# Side-chain replacements in an antibody Fv against a translation initiation inhibitor

The target was a translation initiation inhibitor from Pseudomonadota.

Target sequence: MADTIPVDLPQLAQPFSWATRAAGLMFTGHGPVDASGAIAGDTMTEQARITLDNLAKAVAAAGATMDDVAQVLVYLSDVKAMPDFDAEYRRHFRAPYPNRTCVGVQGFAHPAMRVELVAYVALPAERA

Starting Fv, with the heavy and light chains each numbered sequentially: VH: QVQLQESGPGLVKPSETLSLTCTVSGFKVSRYSWHWVRQAPGKGLEWLGVITMFGEKGYNTPFTSRLTISVDTSKNQFSLKLSSVTAADTAVYYCARGADLRFDHWGQGTLVTVSS VL: EIVLTQSPDFQSVTPKEKVTITCRASQSIDSKLHWYQQKPDQSPKLLIKHASKLESGIPSRFSGSGSGTDFTLTINSLEAEDAATYYCQQGEDLTFTFGQGTKLEIK

In silico complex, binder last:
């Protein structure tokens, strides 16, 4: 049974947890949700920054660092905006980078979203 | 700064439909969750329902058959329709912004009286 | 459905007293409980979020505690302006509820 990891991010009314842990891994997904719970940012650059900052907050809440991220699945509304996403991504990760895929999607749960990601993180119990 | 203002008729006849609109300024209505809460004279707060920024709706159980909450993004408004009203529906009606499963901004409230 | 029960319904209090109001949830809601103040003829105002976190601009004489099912709002040195009705509130998924309210009056 997966355990929830408390994260200092706004809770939305939708039925999900920001992060769970099971089998030595953290499972977490993030979009451009600001501190008020709104979808924020008008550009890929802004939304990527908010999304990656949210991921970093969740990773820290688990007692891990961004170097512990094993895989990132990136979903973009327009793959042509990948350079703008990657500019922010390089500010949050360093080599050696996690495994990654990046794909374009037809849409998200909210029409203002341009990016969403899923990350899997190796938890501190594996490092001890 | 987010501001919420309720508007609509202050008097509604029994069996008719109560209609209220909340006009939102300072932020886009499409980016938040929105609630209606009412308070009968001398009574406590009663949550009526929510519409989320994802378009999902939740209604308090006694109101599921009578209540509709909707959003008009072009006017930056959301609305309440409560059908088949009785005197028991006389109350001050508040619109409220939802954030983190709580209500961080409230309108001033508007009294609606159900009377012949 | 989660029911919130406040106690007491009404309390007459003296300025400078410590006042305690409780809220009991019918099942565990972790720390997802919030407190509001409503003065006569005014809209409710958020005081305490997540059981114990003071909202910005709220006087430090207000505090909150509890988790699970039992929660407490405390006013450490009551001021005359604190005469109001106090509500607890929870939300989960698409369902939200208020406690029935606790009215404080100044003697």
């Amino acid at each position: 049974m997966a355990d929830t990891i408390p994260v200092d991010l706004p809770q939305l009314a939708q039925p999900f947890s920001w992060a769970t842990r099971a089998a030595g891994l953290m499972f977490t997904g993030h979009g451009p949700v600001d501190a008020s719970g709104a979808i924020a940012g008008d550009t890929m650059t802004e939304q990527a920054r908010i999304t990656l900052d949210n991921l970093a907050k969740a990773v820290a809440a688990a007692g891990a660092t961004m170097d512990d991220v094993a895989q990132v699945l990136v979903y973009l509304s327009d793959v042509k905006a990948m350079p703008d996403f990657d500019a922010e991504y390089r500010r949050h990760f360093r080599a050696p980078y996690p495994n990654r895929t990046c794909v374009g999607v037809q849409g998200f749960a909210h029409p203002a979203m341009r990016v969403e990601l899923v990350a899997y993180v190796a938890l501190p119990a594996e490092r001890a | 700064q987010v501001q919420l203002q309720e508007s609509g008729p202050g008097l509604v006849k029994p069996s008719e439909t109560l209609s209220l609109t909340c006009t939102v300024s300072g932020f886009k209505v499409s980016r938040y969750s929105w609630h209606w809460v009412r308070q009968a004279p001398g009574k406590g707060l009663e949550w009526l329902g929510v519409i989320t920024m994802f378009g999902e709706k939740g209604y308090n159980t006694p109101f599921t058959s009578r209540l509709t909450i909707s959003v008009d993004t072009s006017k930056n408004q959301f609305s309440l329709k409560l059908s088949s009203v009785t005197a028991a529906d006389t109350a001050v009606y508040y619109c409220a912004r939802g954030a983190d499963l709580r209500f961080d901004h409230w309108g001033q409230g508007t009294l609606v009286t159900v009377s012949s | 459905e989660i029911v919130l029960t406040q106690s007491p319904d009404f309390q007459s209090v003296t300025p400078k007293e410590k006042v305690t109001i409780t809220c009991r949830a019918s099942q565990s809601i972790d720390s997802k409980l919030h407190w509001y103040q409503q003065k006569p003829d005014q809209s409710p105002k958020l005081l305490i979020k997540h059981a114990s976190k003071l909202e910005s601009g709220i006087p430090s004489r207000f505090s909150g505690s509890g988790s699970g099912t039992d929660f407490t709002l405390t006013i450490n040195s009551l001021e005359a302006e604190d005469a109001a009705t106090y509500y607890c509130q929870q939300g989960e998924d698409l369902t939200f509820t208020f406690g029935q309210g606790t009215k404080l009056e100044i003697k």

All structures and effects on binding were predicted by computation, and none was measured.

## Heavy CDR-H3 and CDR-H1

In step 1, the replacement heavy D100->L in CDR-H3 was predicted to impair binding severely. The aspartate had rested against target P10 and formed a hydrogen bond with the backbone of target Q11. With leucine, the Fv could not be placed reliably on the target. A hydrocarbon side chain cannot make that bond, which may explain the loss.

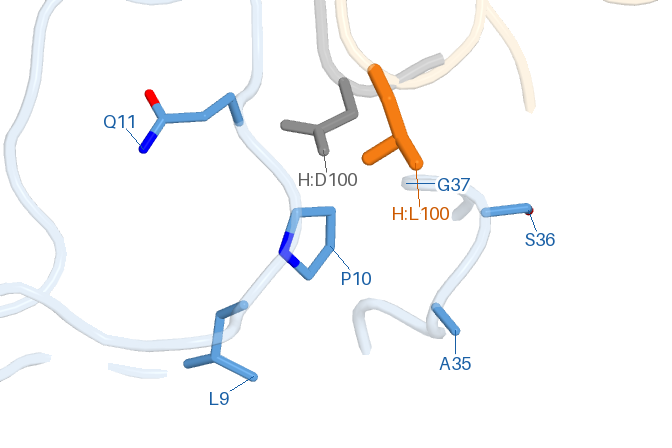
Heavy D100->L near target P10, Q11 and S36, with the old side chain in gray, the new one in orange and target residues in blue. These views use one predicted model apiece and draw its polar contacts as dashes; the text counts only contacts that most of the models share.

Step 2 tested heavy D100->H, which ranked far below the starting design. No dependable binding geometry emerged. Histidine can form hydrogen bonds, so polarity alone seemed insufficient: its ring may have been too bulky for the space beside target P10 and Q11. The starting design was retained.

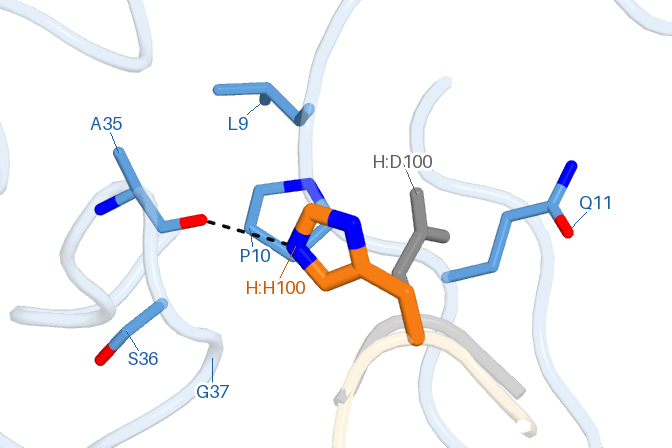
Heavy D100->H beside target P10, Q11 and S36.

With heavy S33->D in CDR-H1, step 3, the modelled interface improved. Serine had made no consistent contact, and aspartate only grazed target A13. Meanwhile, heavy Y32 lost its packing against target S36, heavy T52 its hydrogen bond to target Q14, and heavy F54 its contact with target L12. These changes did not explain the gain, but the variant became the best design so far.

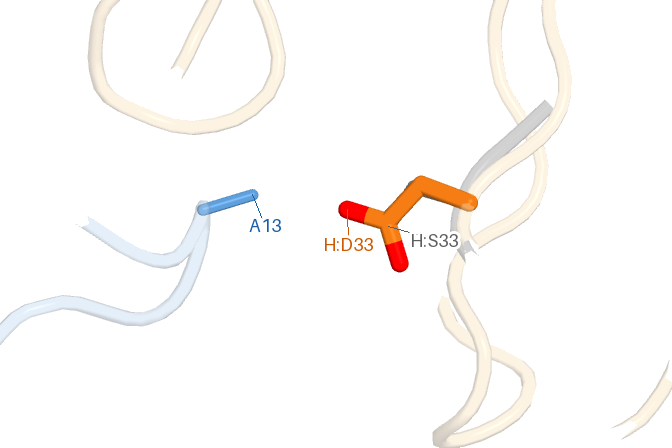
Heavy S33->D with target A13.

## Heavy CDR-H2

Step 4, heavy E56->Y, ranked lower than the best design so far and was not kept. Glutamate had formed a hydrogen bond with target Q14, whereas tyrosine made only marginal contact with it. A carboxylate is a good partner for a glutamine amide, and the aromatic ring apparently offered little in exchange.

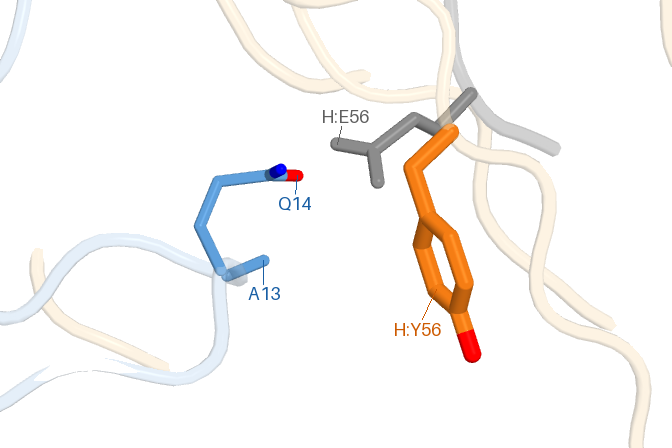
Heavy E56->Y near target A13 and Q14.

Step 5 combined heavy T52->D/M53->P and was much less likely to bind, by the model. Heavy T52 had only skimmed target A13 and Q14, but heavy M53 had lain against target L12, I39 and H110, with a backbone hydrogen bond to the histidine. The variant had no reliable placement and was dropped. Proline lacks both methionine's reach and a backbone NH, although the added charge next door could also have contributed.

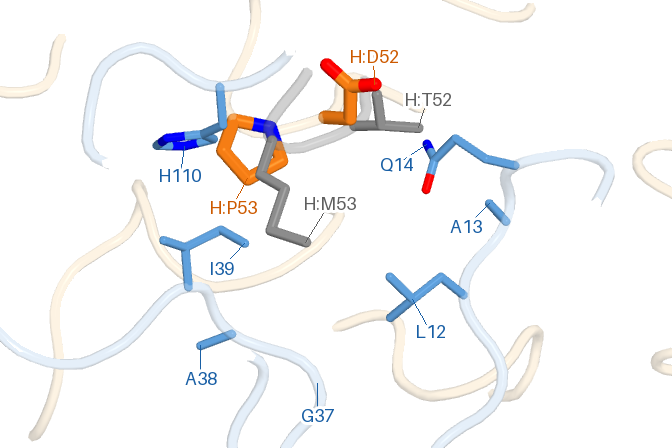
Heavy T52->D/M53->P, laid onto the earlier design's pose, with target L12, A13, Q14, I39 and H110.

## Across the heavy loops and light CDR-L3

In step 6, heavy Y32->L/T52->A/D100->S, one replacement in each heavy CDR, was predicted to improve binding and was carried forward. Leucine lay against target G37 and A38, where tyrosine had engaged only A38. Alanine, like threonine, made just a glancing contact with target Q14. Serine exchanged the aspartate's contacts with target P10 and Q11 for a hydrogen bond to the backbone of target S36. Heavy R31 also gained a backbone-to-backbone hydrogen bond with target I39. Leucine may have fitted the small glycine and alanine residues better, but this step isolated no single replacement.

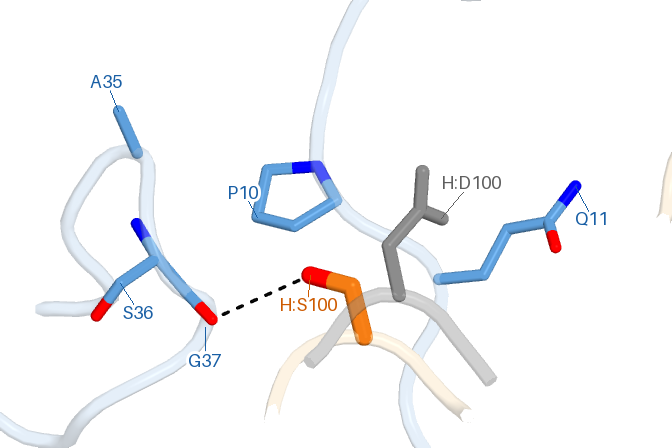
Heavy D100->S with target P10, Q11 and S36.

Step 7 joined heavy M53->P/S100->D with light D93->G in CDR-L3, and the modelled interface deteriorated sharply. Proline kept only a trace of contact with target H110, where methionine had covered both I39 and H110. Heavy D100 met target P10 and formed hydrogen bonds with the backbones of Q11 and S36, while light position 93 stayed at the fringe of target A13. Heavy A99 gained contact with target S36, and heavy L101 lost contact with target A13. The missing methionine was a plausible cause, though not separable here, and the combination was discarded.

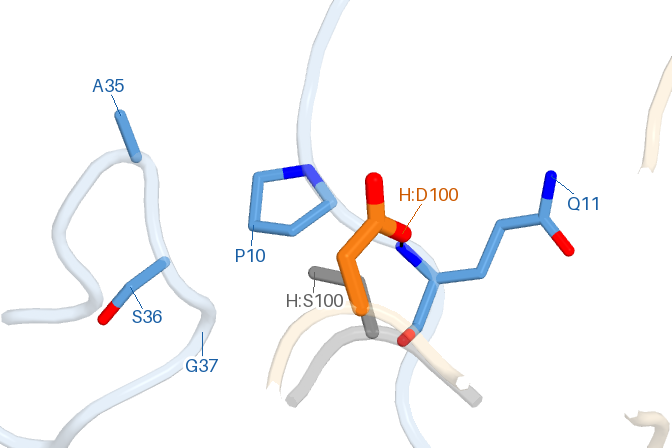
Heavy S100->D near target P10, Q11 and S36.

Heavy F54->N in CDR-H2, step 8, ranked far lower than the best design so far. The phenyl ring had nestled among target Q14, A109, H110 and M113, bridging two stretches of the target chain. The asparagine variant gave no trustworthy complex, probably because a small polar amide could not replace that broad nonpolar surface. Phenylalanine stayed.

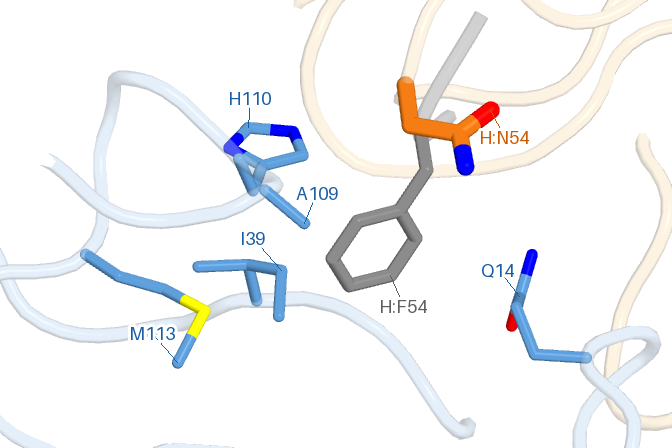
Heavy F54->N, laid onto the earlier design's pose, with target Q14, A109, H110 and M113.

Step 9 tested heavy M53->P alone, which was predicted to impair binding greatly. Without the methionine against target I39 and H110, the bound arrangement was uncertain. Proline was thus damaging enough by itself to account for steps 5 and 7, whether through lost packing or a distorted CDR-H2 backbone. Methionine was retained.

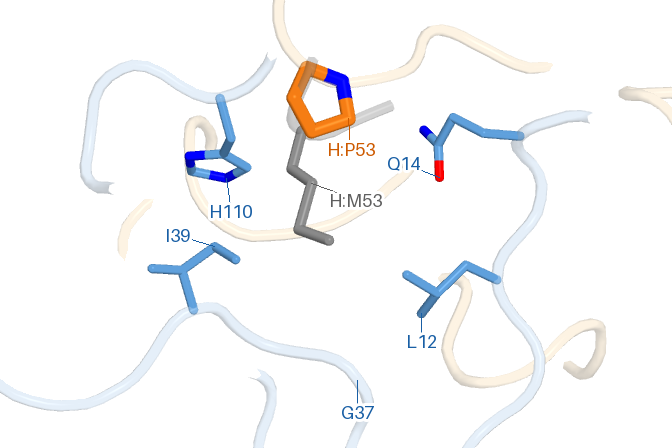
Heavy M53->P with target L12, I39 and H110.

Light D93->G alone, in step 10, made the Fv more likely to bind, by the model, and gave the new best design so far. Both residues merely brushed target A13, but the neighboring light E92 gained a hydrogen bond to target Q11. Glycine may have let CDR-L3 adjust, or removing an adjacent negative charge may have freed the glutamate to turn toward the target. Any such benefit had been masked in step 7.

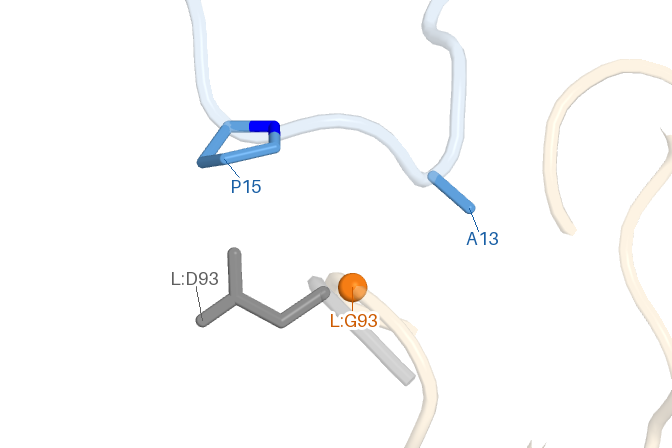
Light D93->G near target A13 and P15.

## Around target P10 to Q14

Step 11 paired heavy L101->Y in CDR-H3 with light G93->F and ranked much lower. Heavy L101 had fitted against target Q11, L12 and A13, with light G93 at the edge of the same alanine. The variant could not be positioned with confidence and was set aside. Two added aromatic rings may have crowded this target loop, but their individual effects were unresolved.

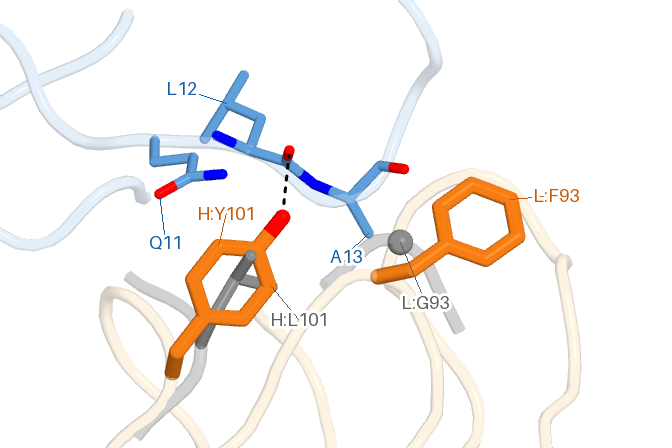
Heavy L101->Y and light G93->F with target Q11, L12 and A13.

In step 12, heavy A52->T/S100->D restored two starting residues and was predicted to improve binding. Threonine lightly touched target A13 and Q14. Aspartate gave up the serine's hydrogen bonds to the backbone of target S36, regaining contact with target P10 and the bond to the Q11 backbone. Heavy L101 no longer lay against target L12. Both replacements were carried forward, and neither could be credited alone. The result suggested that heavy L32 had driven the gain in step 6, although light G93 had since changed the background.

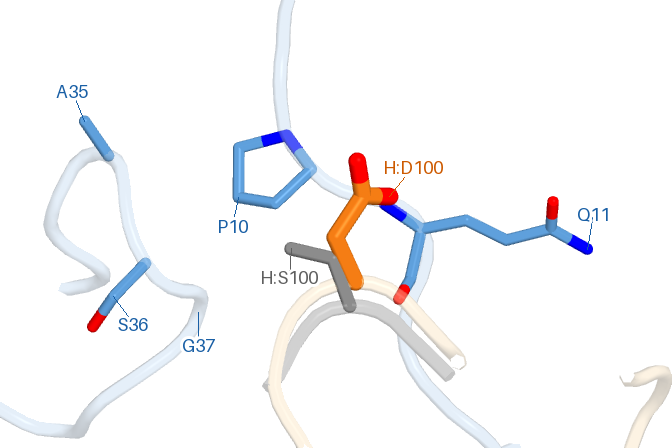
Heavy S100->D beside target P10, Q11, S36 and G37.

The modelled interface deteriorated greatly with heavy T52->H/L101->S in step 13. Histidine pressed against target A13, which threonine had only skimmed, and serine formed a hydrogen bond with target Q11 in place of leucine's packing against Q11 and A13. Light E92 gained packing with target Q11, while heavy E56 lost its hydrogen bond to target Q14. The new contacts apparently did not offset the loss of leucine's nonpolar surface, the disturbance in CDR-H2, or both. Neither replacement was kept.

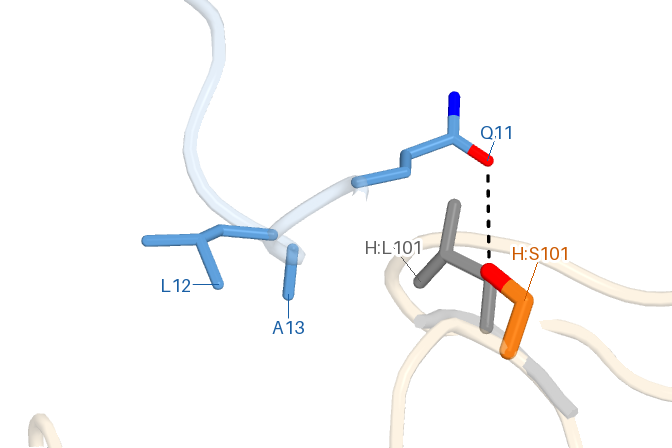
Heavy L101->S with target Q11, L12 and A13.

Step 14, light E92->N, left predicted binding essentially unchanged, and the best design so far stood. Glutamate's hydrogen bond to target Q11 disappeared, and asparagine made no lasting contact. That bond therefore seemed to contribute little, as is common for polar contacts that compete with water. It was probably not the main reason for the gain in step 10.

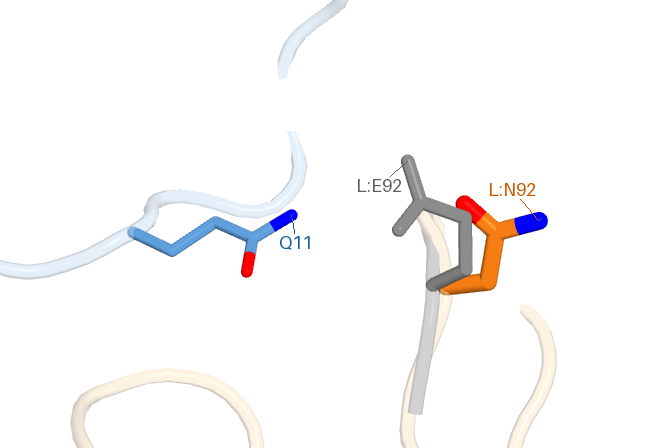
Light E92->N with target Q11.

## Around target S36 to A38

In step 15, heavy L32->K in CDR-H1 ranked lower and was not adopted. Leucine had covered target G37 and A38. Lysine instead lay along target S36 and A38 and formed a hydrogen bond with the S36 backbone, while heavy A99 lost its contact with that serine. The cost of partly burying a charge, together with the lost packing, may have outweighed the added bond.

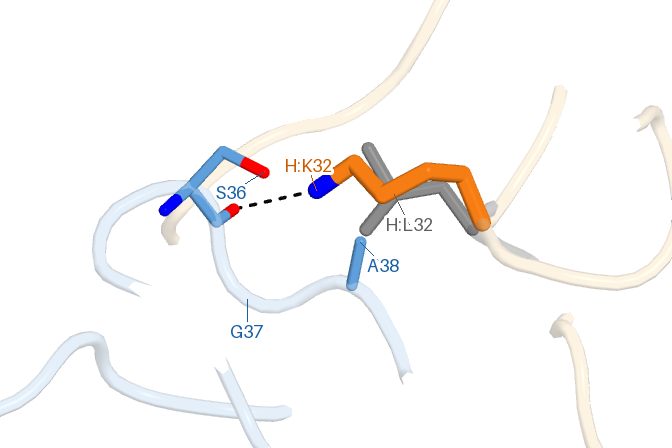
Heavy L32->K near target S36, G37 and A38.

Step 16 introduced heavy L32->N/R97->Y, which made binding far less likely, by the model. Asparagine kept leucine's contact with target A38 but not with G37. At the base of CDR-H3, tyrosine formed a hydrogen bond with target S36, which arginine had scarcely reached. Reduced nonpolar contact or altered support for CDR-H3 could have been responsible, and the pair was rejected.

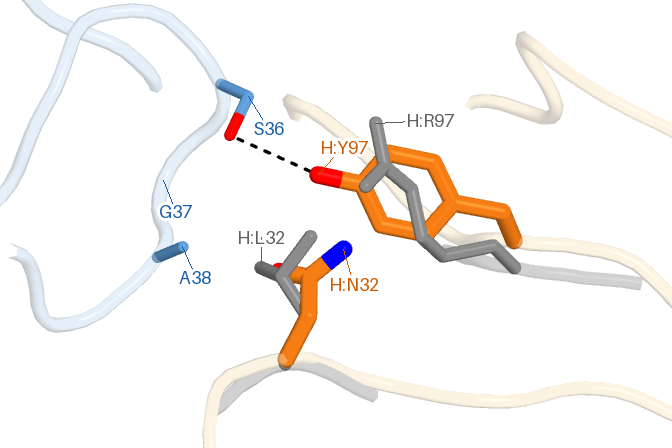
Heavy L32->N/R97->Y with target S36, G37 and A38.

## The interface as a whole

The best design overall came from step 12 and ranked far higher than the start, from which it differed by heavy Y32->L/S33->D and light D93->G. Its interface was predicted with confidence.

Final Fv: VH: QVQLQESGPGLVKPSETLSLTCTVSGFKVSRLDWHWVRQAPGKGLEWLGVITMFGEKGYNTPFTSRLTISVDTSKNQFSLKLSSVTAADTAVYYCARGADLRFDHWGQGTLVTVSS VL: EIVLTQSPDFQSVTPKEKVTITCRASQSIDSKLHWYQQKPDQSPKLLIKHASKLESGIPSRFSGSGSGTDFTLTINSLEAEDAATYYCQQGEGLTFTFGQGTKLEIK

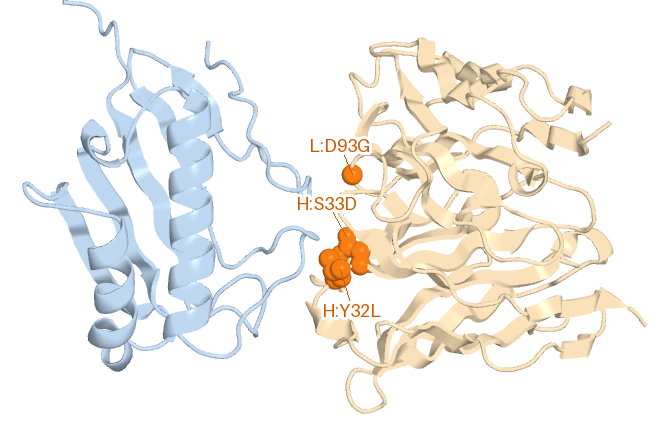
The final complex, with the target in pale blue, the Fv in pale orange and side chains that differ from the start as orange spheres.

The predictions favored nonpolar side chains fitted against the target's loops: heavy M53 on target I39 and H110, heavy F54 on target Q14, A109 and H110, heavy L32 on target G37 and A38, and heavy L101 on target Q11 and A13. The evidence for heavy L101 came only from paired replacements.

Among polar residues, they favored heavy E56 opposite target Q14 and a short side chain at heavy position 100 that could hydrogen bond to the target backbone, with aspartate in the top-ranked design. Heavy R31 held the backbone of target I39 and formed a salt bridge with target D42, but was never varied. At the rim, heavy D33 and light G93 were preferred despite minimal direct contact, and light position 92 accepted either glutamate or asparagine.

In the heavy chain, the predictions disfavored proline at 53, asparagine at 54, tyrosine at 56, lysine at 32, and leucine or histidine at 100. Aromatic rings placed together at heavy 101 and light 93 also fared poorly. Variants that gave up either interface leucine ranked lower even when they gained a hydrogen bond.